Client: Which surface of this antitoxin from the Terrabacteria group does the antibody Fv cover?

Target: MPTIIPIRDLKDTNAISQRCHDSQEPIFITKNGYGDMVIMSMETFERQQVMNEVYAKLAVAEAQHEAGLGRPLADILKESEETYGV

Starting binder: VH: QVQLVQSGAEVKKPGASVKVSCKASGYTFTDYVIHWVRQAPGQGLEWMGTILPMFGVKNYAQKFQGRVSMTRDTSTSTVYMELSSLRYEDTAVYYCARDGDDDDDDDDDDGEPGLKYWGQGTLVTVSS VL: QSVLTQPASVSGSPGQSITISCTGTSSDVGKDDPISWYQQHPGKAPKLMIYEDSKRASGVSSRFSGSKSGNTASLTISGLQAEDEADYYCFSELRFGIDVFGGGTKLTVL

This is the structural model for those sequences.
């Protein structure tokens, strides 16, 4: 299923809504080949936000480890699973 | 000036893989899609797929789904097309191409200016 | 098989006008999608001639013109010259990220 579509496809609102809900990934919109914007379902957006928060916590853990303040990686992953279900 | 410079010709055996590179210059590499197009000897142009380098997002033509992989390296402004399980009919010149800017200065939201910039082509020969 | 159909060949004499057609295989194919046209001489990369159905690319002679009616696009070359002898392709980015070339037309100048 293509993940890059031209901006003129947004004119078919029913098809776009269906494509966004059928996809687990964002759909990228181009104008004259230029990567202009992205569109997605609310469910896909929520999933992206959960993953972003997981990565942010891992980055803090990595910085703490380098500064000698580290917690075990298992603790970070367990906390993330309990918080976000990942 | 936008330029697309491709890697050199390749000779491969059936069943092997080939990876063709396309180095872009003269524009912000991550902002525009790059198309891959091939042409078998004496045949027409055949669209293979498109990659948007910013996130490595791709569309593949159905014919090549499962055999083609398009990737990029933003540090070298280079896209790659890899075709696996090569067959004799994959002998072709492979091109990368980019859409042009609209020549009408203020009409930048209206349409698609077509594939203005082309690499020089890379001949891939599949032979025993 | 391309969903954009072109005649395999056309021919004309110097000074004549000729038209190359590009027709979607159904009424929905190509109608609302922009068509571009490419000229290709042997051994060279394609050259963009027309984009957005009817706009000439920079540096392209005014002898080349494009139009579209329904699902049929047309490239017209007036004042035919020997250097116009080449292969010509239509191209469209169809709905939902499916791009396609027509099968190509060989233009012979007699």
């Amino acid at each position: 299923m293509p993940t890059i579509i031209p901006i003129r496809d947004l004119k078919d609102t029913n098809a776009i809504s269906q494509r966004c809900h059928d996809s687990q990934e964002p759909i990228f919109i181009t104008k004259n080949g230029y990567g202009d914007m992205v569109i997605m379902s609310m469910e896909t957006f929520e999933r992206q936000q959960v993953m972003n928060e997981v990565y942010a916590k891992l980055a803090v853990a990595e910085a703490q480890h380098e500064a000698g303040l580290g917690r075990p990686l298992a603790d970070i992953l367990k906390e993330s699973e309990e918080t976000y279900g990942v | 000036q936008v330029q697309l410079v491709q890697s050199g010709a390749e000779v491969k055996k059936p069943g092997a893989s080939v990876k063709v590179s396309c180095k872009a210059s003269g524009y912000t590499f991550t902002d525009y899609v790059i198309h891959w197009v091939r042409q078998a000897p004496g045949q027409g142009l055949e669209w293979m797929g498109t990659i948007l380098p910013m996130f490595g997002v791709k569309n593949y033509a159905q014919k090549f789904q499962g055999r083609v992989s398009m990737t990029r390296d933003t540090s070298t402004s280079t896209v790659y097309m890899e075709l696996s399980s090569l067959r004799y009919e994959d002998t072709a010149v492979y091109y990368c191409a980019r859409d042009g800017d609209d020549d009408d200065d203020d009409d930048d939201d209206d349409g698609e200016p077509g594939l203005k910039y082309w690499g020089q082509g890379t001949l891939v020969t599949v032979s025993s | 098989q391309s969903v954009l159909t072109q005649p395999a060949s056309v021919s004309g004499s110097p000074g004549q006008s000729i038209t190359i057609s590009c027709t979607g295989t159904s009424s929905d194919v190509g109608k609302d999608d922009p068509i571009s046209w490419y000229q290709q001489h042997p051994g060279k990369a394609p050259k963009l001639m027309i984009y957005e159905d009817s706009k000439r690319a920079s540096g392209v002679s005014s002898r080349f013109s494009g139009s579209k009616s329904g699902n049929t696009a047309s490239l017209t070359i007036s004042g035919l010259q020997a250097e116009d002898e080449a292969d010509y392709y239509c191209f469209s980015e169809l709905r939902f990220g499916i791009d396609v070339f027509g099968g190509g037309t060989k233009l012979t100048v007699l």

Consultant: It covers the N-terminal strand, the helical stretch after it, and a hairpin from Phe28 to Gly35. Every structure and binding effect here is computed, not measured. Numbering is sequential along each chain, and residues without a heavy-chain or light-chain label are the target's.

Client: Heavy-chain Asp99 and Pro113 lie against Asn32, the aspartate also hydrogen-bonding to Gly33, while heavy-chain Asp110 has no steady partner. If the binder carried heavy-chain D99L, D110Y and P113T, would binding get stronger?

Consultant: Yes, it is predicted to, and this becomes the current lead. The leucine and threonine rest on Asn32, the threonine adding a backbone hydrogen bond, though the bond to Gly33 goes. The tyrosine covers Ile7, Arg8 and Lys11. Extra buried surface may help, but no edit is isolated.

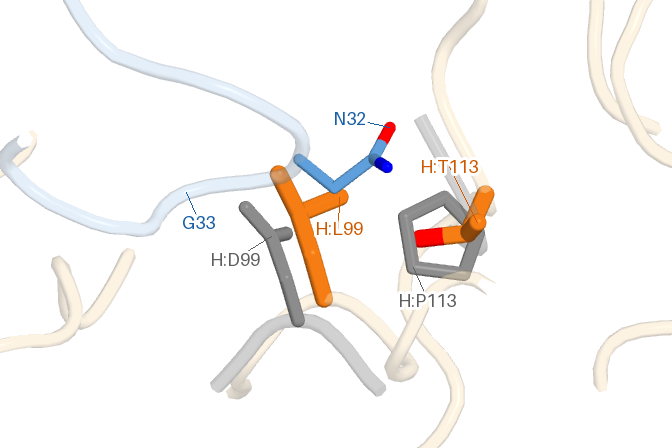
Heavy-chain D99L and P113T beside Asn32 and Gly33, with old side chains gray, new ones orange and target residues blue. Here and below, any dashes link polar atoms that lie close in one sampled model; the text counts only contacts that most of the models share.

Client: Heavy-chain Leu52 and Val57 contact Phe28, heavy-chain Asn59 hydrogen-bonds to the backbone of Thr3 and Ile4, and light-chain Arg95 pairs with Asp12. Would heavy-chain L52Q, V57L and N59V with light-chain R95H strengthen the grip?

Consultant: No, the predicted grip weakens sharply. No reliable complex emerges, so I can only infer why: valine cannot make asparagine's side-chain bonds, and glutamine puts a polar group against an aromatic ring.

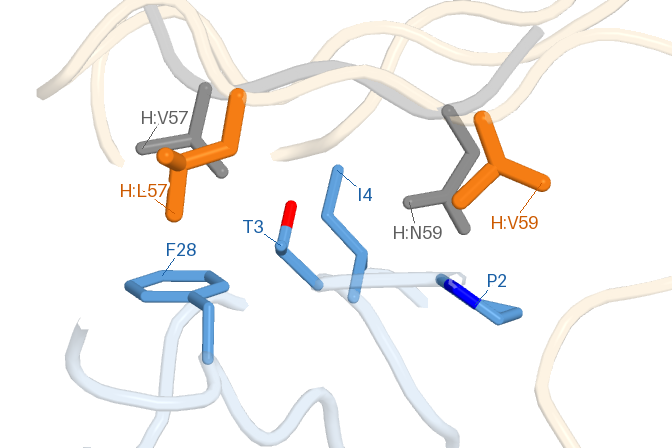
Heavy-chain N59V and V57L with Pro2, Thr3, Ile4 and Phe28.

Client: Heavy-chain Ile51 grazes Ile4, heavy-chain Leu52 meets Phe28 and Gly35, light-chain Asp33 pairs with Arg8, and light-chain Gly97 skims the N-terminal strand. What do you expect from heavy-chain I51V and L52I with light-chain D33W and G97Y?

Consultant: Binding is likely much poorer than the current lead's. The binder's placement is uncertain, but a tyrosine may not fit where glycine sits so close to the strand.

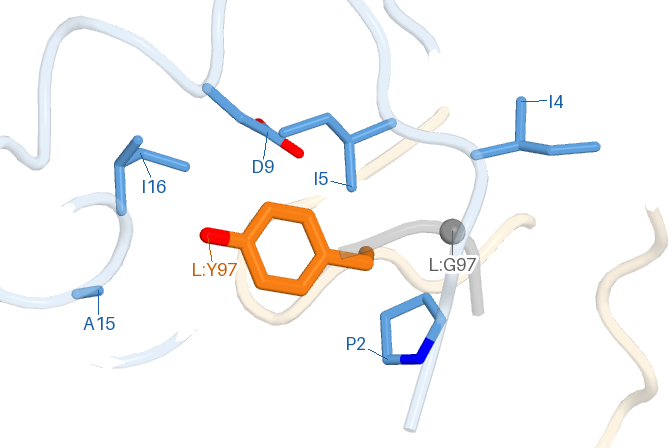
Light-chain G97Y with Pro2, Ile4, Ile5, Asp9, Ala15 and Ile16.

Client: Heavy-chain Gly100 and Asp102 only brush Asn32. Does the mutant with heavy-chain G100H and D102T lose or gain affinity?

Consultant: Neither, by prediction, so the current lead stays. The histidine makes a backbone hydrogen bond to Asn32 and the threonine remains marginal, suggesting neither side chain adds much.

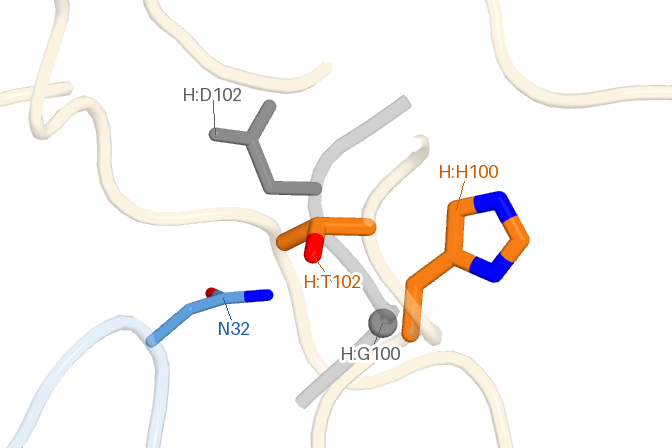
Heavy-chain D102T and G100H near Asn32.

Client: Heavy-chain Ile51 is near Ile4, heavy-chain Val57 touches Thr3, Ile4 and Phe28, heavy-chain Tyr110 covers Ile7, Arg8 and Lys11, and light-chain Asp33 pairs with Arg8. Do heavy-chain I51T, V57P and Y110R with light-chain D33Q give better affinity?

Consultant: No, far poorer computed affinity, with no trustworthy docking. Proline may distort the heavy-chain strand, and the mutant removes a negative charge and adds a positive one beside Arg8.

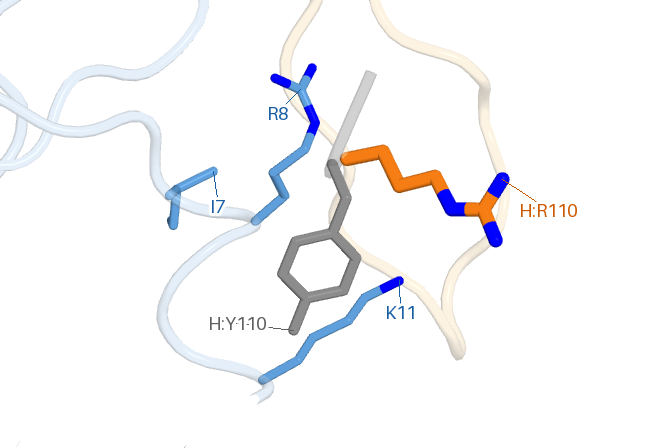
Heavy-chain Y110R with Ile7, Arg8 and Lys11.

Client: Light-chain Phe96 touches Ile5, Asp9, Ala15 and Arg19. Heavy-chain Asn59 holds the N-terminal strand, heavy-chain Tyr110 the Arg8 patch, and light-chain Arg95 Asp12. What happens with heavy-chain N59G and Y110E plus light-chain R95D and F96Y?

Consultant: Predicted affinity falls. The glutamate pairs with Lys11, but the glycine loses the strand hydrogen bonds, the aspartate leaves Asp12, and the new tyrosine misses Ile5. Those losses probably outweigh the new salt bridge.

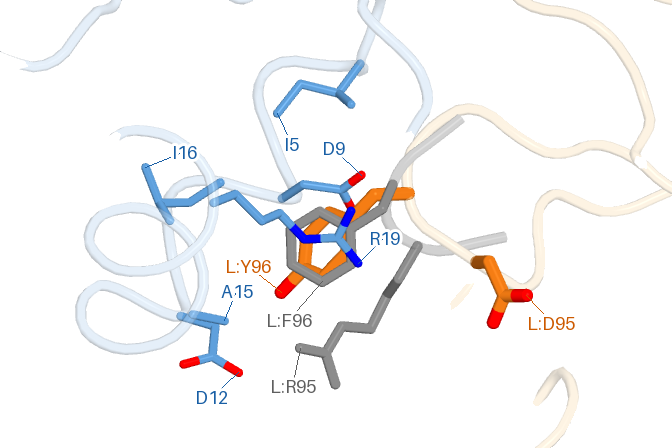
Light-chain F96Y and R95D with Ile5, Asp9, Asp12 and Arg19.

Client: Heavy-chain Asp31 lies on Tyr34 and bonds to Gly35. Light-chain Glu93 and Phe96 make backbone bonds to Arg8 and Asp9 respectively, and light-chain Asp99 has no steady contact. Would heavy-chain D31P with light-chain E93T, F96Y and D99Q make binding stronger?

Consultant: Yes, in the prediction, and this mutant becomes the current lead. Those backbone bonds survive, and the tyrosine lies against Ile5 and Arg19. With nothing new in the contacts, the gain is unexplained; proline stiffening its loop or shedding three acidic groups might contribute.

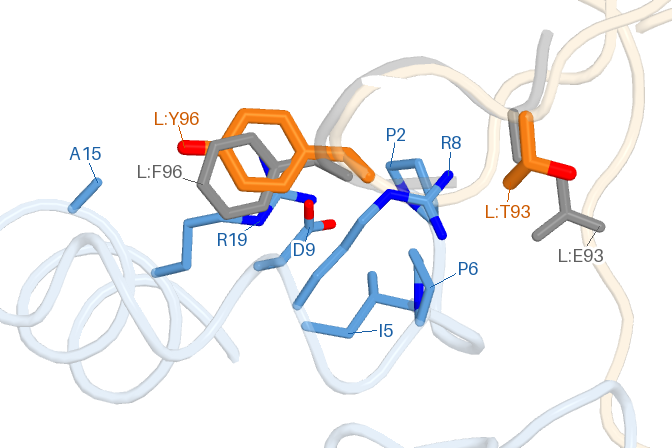
Light-chain F96Y and E93T with Ile5, Pro6, Arg8, Asp9 and Arg19.

Client: Heavy-chain Tyr32 rests on Tyr34, heavy-chain Asp109 pairs with Lys31, and light-chain Asp33 with Arg8. Would heavy-chain Y32I and D109Y with light-chain D33F tighten the grip?

Consultant: No, modelled binding stays roughly where it is, and the edits are dropped. Both salt bridges go, while the isoleucine contacts Gly33 and Tyr34 and the new tyrosine reaches Ile7 and Lys11. Fresh packing and nearby hydrogen bonds seem to compensate.

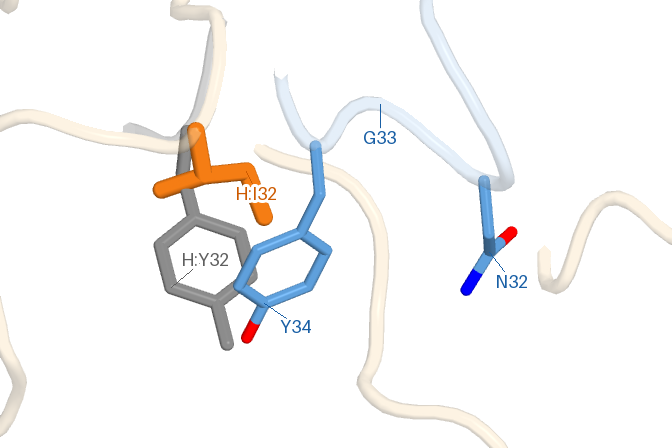
Heavy-chain Y32I with Asn32, Gly33 and Tyr34.

Client: Heavy-chain Asn59 bonds to Thr3 and Ile4, heavy-chain Tyr110 covers the Arg8 patch, and light-chain Arg95 pairs with Asp12. What is expected of heavy-chain N59S and Y110K with light-chain R95K?

Consultant: Binding is likely comparable, leaving the current lead in place. Serine keeps both strand bonds and the light-chain lysine keeps the salt bridge, so the chemistry is conserved. The heavy-chain lysine finds no steady partner, suggesting the tyrosine is not essential.

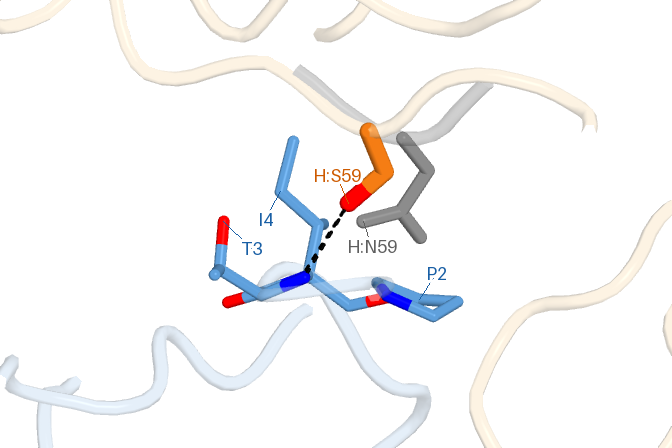
Heavy-chain N59S with Pro2, Thr3 and Ile4.

Client: Heavy-chain Leu99 and Thr113 both touch Asn32, the threonine now hydrogen-bonding through backbone and side chain. Do heavy-chain L99I and T113I lose or gain affinity?

Consultant: They lose predicted affinity. Both isoleucines contact Asn32 and the first also reaches Gly33, but the hydroxyl's bond disappears. That may be the cost, though the changed branching at heavy-chain 99 could matter too.

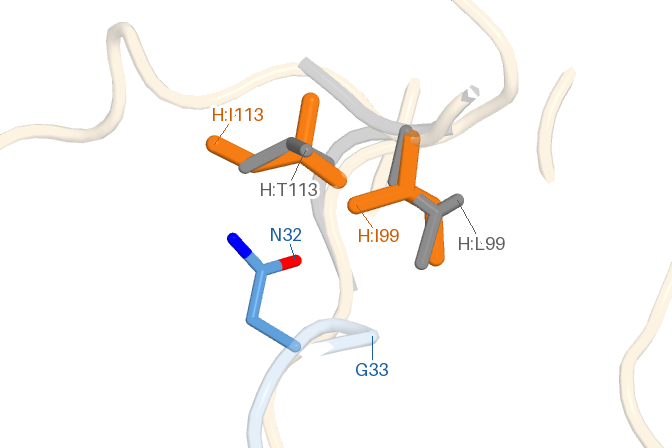
Heavy-chain T113I and L99I with Asn32 and Gly33.

Client: Heavy-chain Leu52 meets Phe28 and Gly35, heavy-chain Asn59 the N-terminal strand, and heavy-chain Leu99 Asn32. Do heavy-chain L52V, N59L and L99W give better affinity?

Consultant: No, much poorer, as computed. The tryptophan covers Asn32 and Gly33, but the valine trades Phe28 and Gly35 for Ile4. The new leucine makes no strand bonds, and heavy-chain Lys58 loses its bond to Thr3, so the strand probably comes loose.

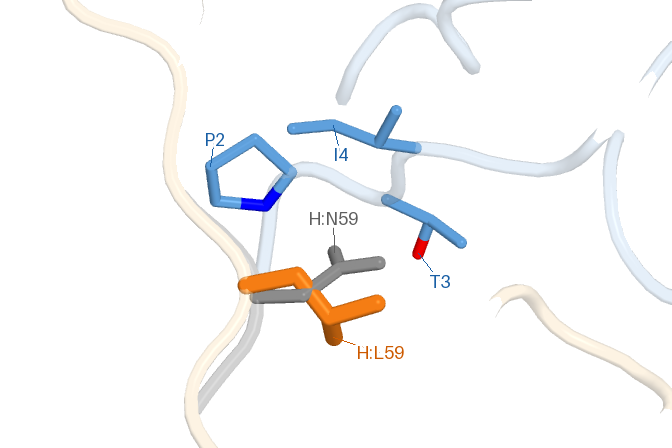
Heavy-chain N59L with Pro2, Thr3 and Ile4.

Client: Heavy-chain Thr50 grazes Ile4, heavy-chain Leu52 sits on Phe28 and Gly35, heavy-chain Lys58 makes a backbone bond to Thr3, and heavy-chain Gly111 brushes Asn32. What happens with heavy-chain T50M, L52W, K58Y and G111S?

Consultant: Predicted affinity falls steeply. The methionine contacts Ile4, the tryptophan keeps leucine's partners and the serine stays peripheral, but the Thr3 bond is gone. Added bulk may push the strand away.

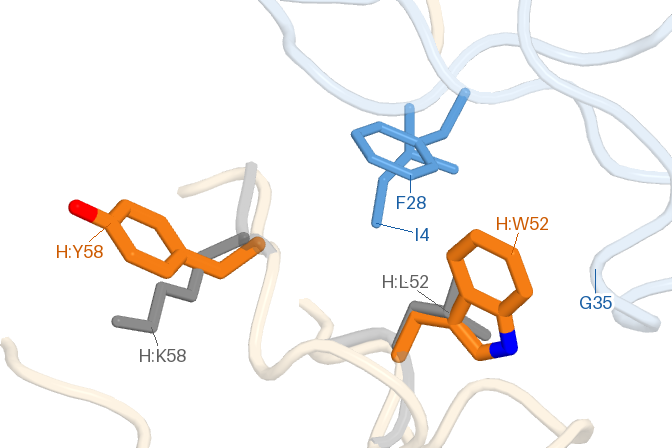
Heavy-chain L52W and K58Y with Ile4, Phe28 and Gly35.

Client: Heavy-chain Gly100 and Thr113 hydrogen-bond to Asn32 in the current lead, and light-chain Gly97 skims Ile4 to Pro6 and Asp9. Would heavy-chain G100E and T113S with light-chain G97D make binding stronger?

Consultant: No, it is expected to weaken. The Asn32 bonds persist, though serine loses threonine's packing. The aspartate presses on Ile5 and Pro6, light-chain Tyr96 leaves Ile5 and Arg19, and light-chain Asp33 loses Arg8. A charged group in that tight spot may displace its neighbours.

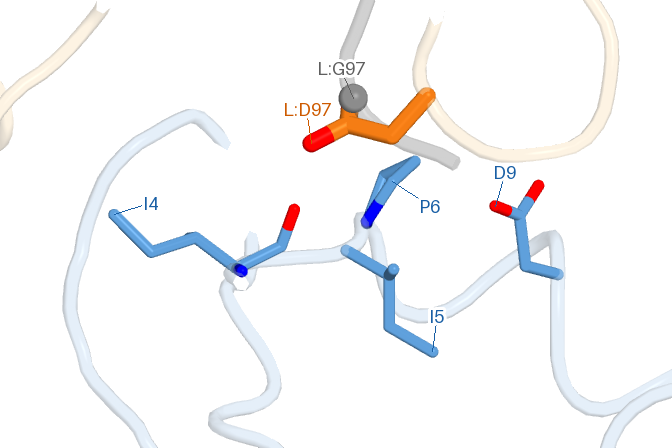
Light-chain G97D with Ile4, Ile5, Pro6 and Asp9.

Client: Heavy-chain Tyr32 touches Tyr34, heavy-chain Asn59 the N-terminal strand, heavy-chain Gly100 Asn32, and light-chain Arg95 Asp12. Would heavy-chain Y32L, N59V and G100L with light-chain R95K strengthen the grip?

Consultant: No, the modelled grip is far weaker. Contacts with Tyr34 and Asp12 remain, but heavy-chain Leu100 loses the Asn32 bond, the valine makes no strand bonds, and heavy-chain Lys58 releases Thr3. Since serine preserves those bonds in a comparable mutant, the valine is my main suspect.

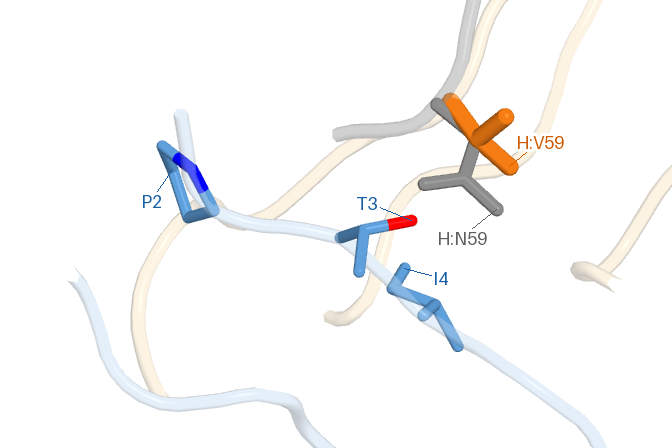
Heavy-chain N59V with Pro2, Thr3 and Ile4.

Client: Neither heavy-chain Lys116 nor light-chain Gly30 has steady target contact. What is the expected outcome of heavy-chain K116E with light-chain G30R?

Consultant: Binding is likely improved, making this the current lead. The arginine pairs with Asp9 despite lying near the like-charged Arg8. Light-chain Asp32 gains a salt bridge to Lys11, and light-chain Tyr96 reaches Pro2. Better charge matching is plausible, though the glutamate, still out of contact, could act indirectly.

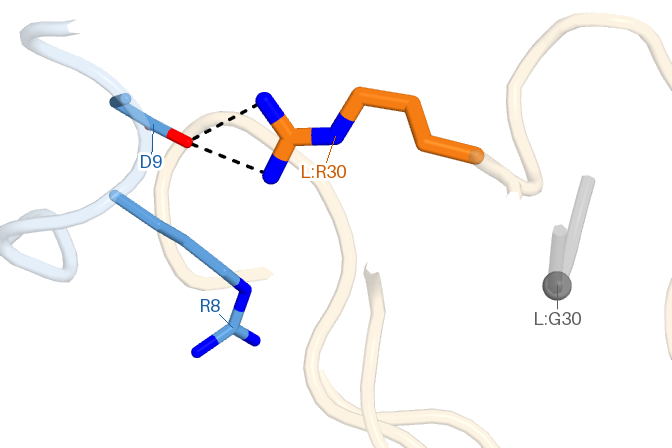
Light-chain G30R with Arg8 and Asp9, the old binder laid onto the new pose.

Client: Which design is best overall?

Consultant: That one, carrying heavy-chain D31P, D99L, D110Y, P113T and K116E with light-chain G30R, E93T, F96Y and D99Q. It is predicted to bind far better than the start, with moderate confidence in the interface.

Final binder: VH: QVQLVQSGAEVKKPGASVKVSCKASGYTFTPYVIHWVRQAPGQGLEWMGTILPMFGVKNYAQKFQGRVSMTRDTSTSTVYMELSSLRYEDTAVYYCARLGDDDDDDDDDYGETGLEYWGQGTLVTVSS VL: QSVLTQPASVSGSPGQSITISCTGTSSDVRKDDPISWYQQHPGKAPKLMIYEDSKRASGVSSRFSGSKSGNTASLTISGLQAEDEADYYCFSTLRYGIQVFGGGTKLTVL

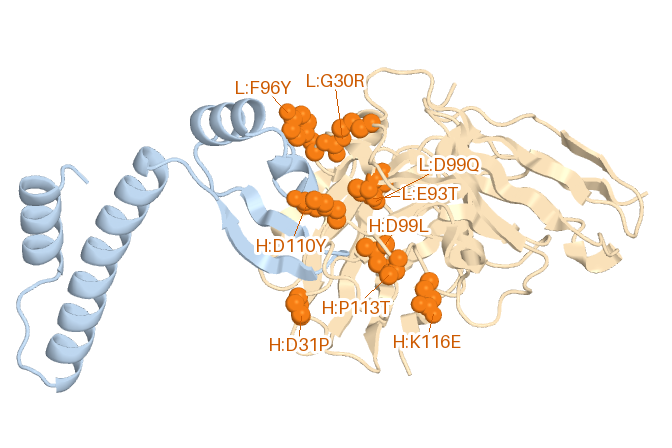
The whole final complex, target pale blue and binder pale orange, with side chains that differ from the start as orange spheres.

Client: So what does this target want from a binder?

Consultant: The predictions favor a small hydrogen-bonding side chain, asparagine or serine, at heavy-chain 59 for the backbone of Thr3 and Ile4. They favor leucine and valine at heavy-chain 52 and 57 against Phe28, and leucine and threonine at heavy-chain 99 and 113 around Asn32, while heavy-chain 31 and 33 hold the hairpin through backbone bonds. On the helical side, they favor positive residues at light-chain 30 and 95 for Asp9 and Asp12, and an aromatic at light-chain 96 against Ile5 and Arg19. Aspartates suit Arg8 and Lys11, though the Arg8 pairing appears replaceable.

They disfavor hydrophobic residues or glycine at heavy-chain 59, replacing heavy-chain Leu52, and bulk or charge at light-chain 97. Because edits always come in groups, each single-position preference remains an inference.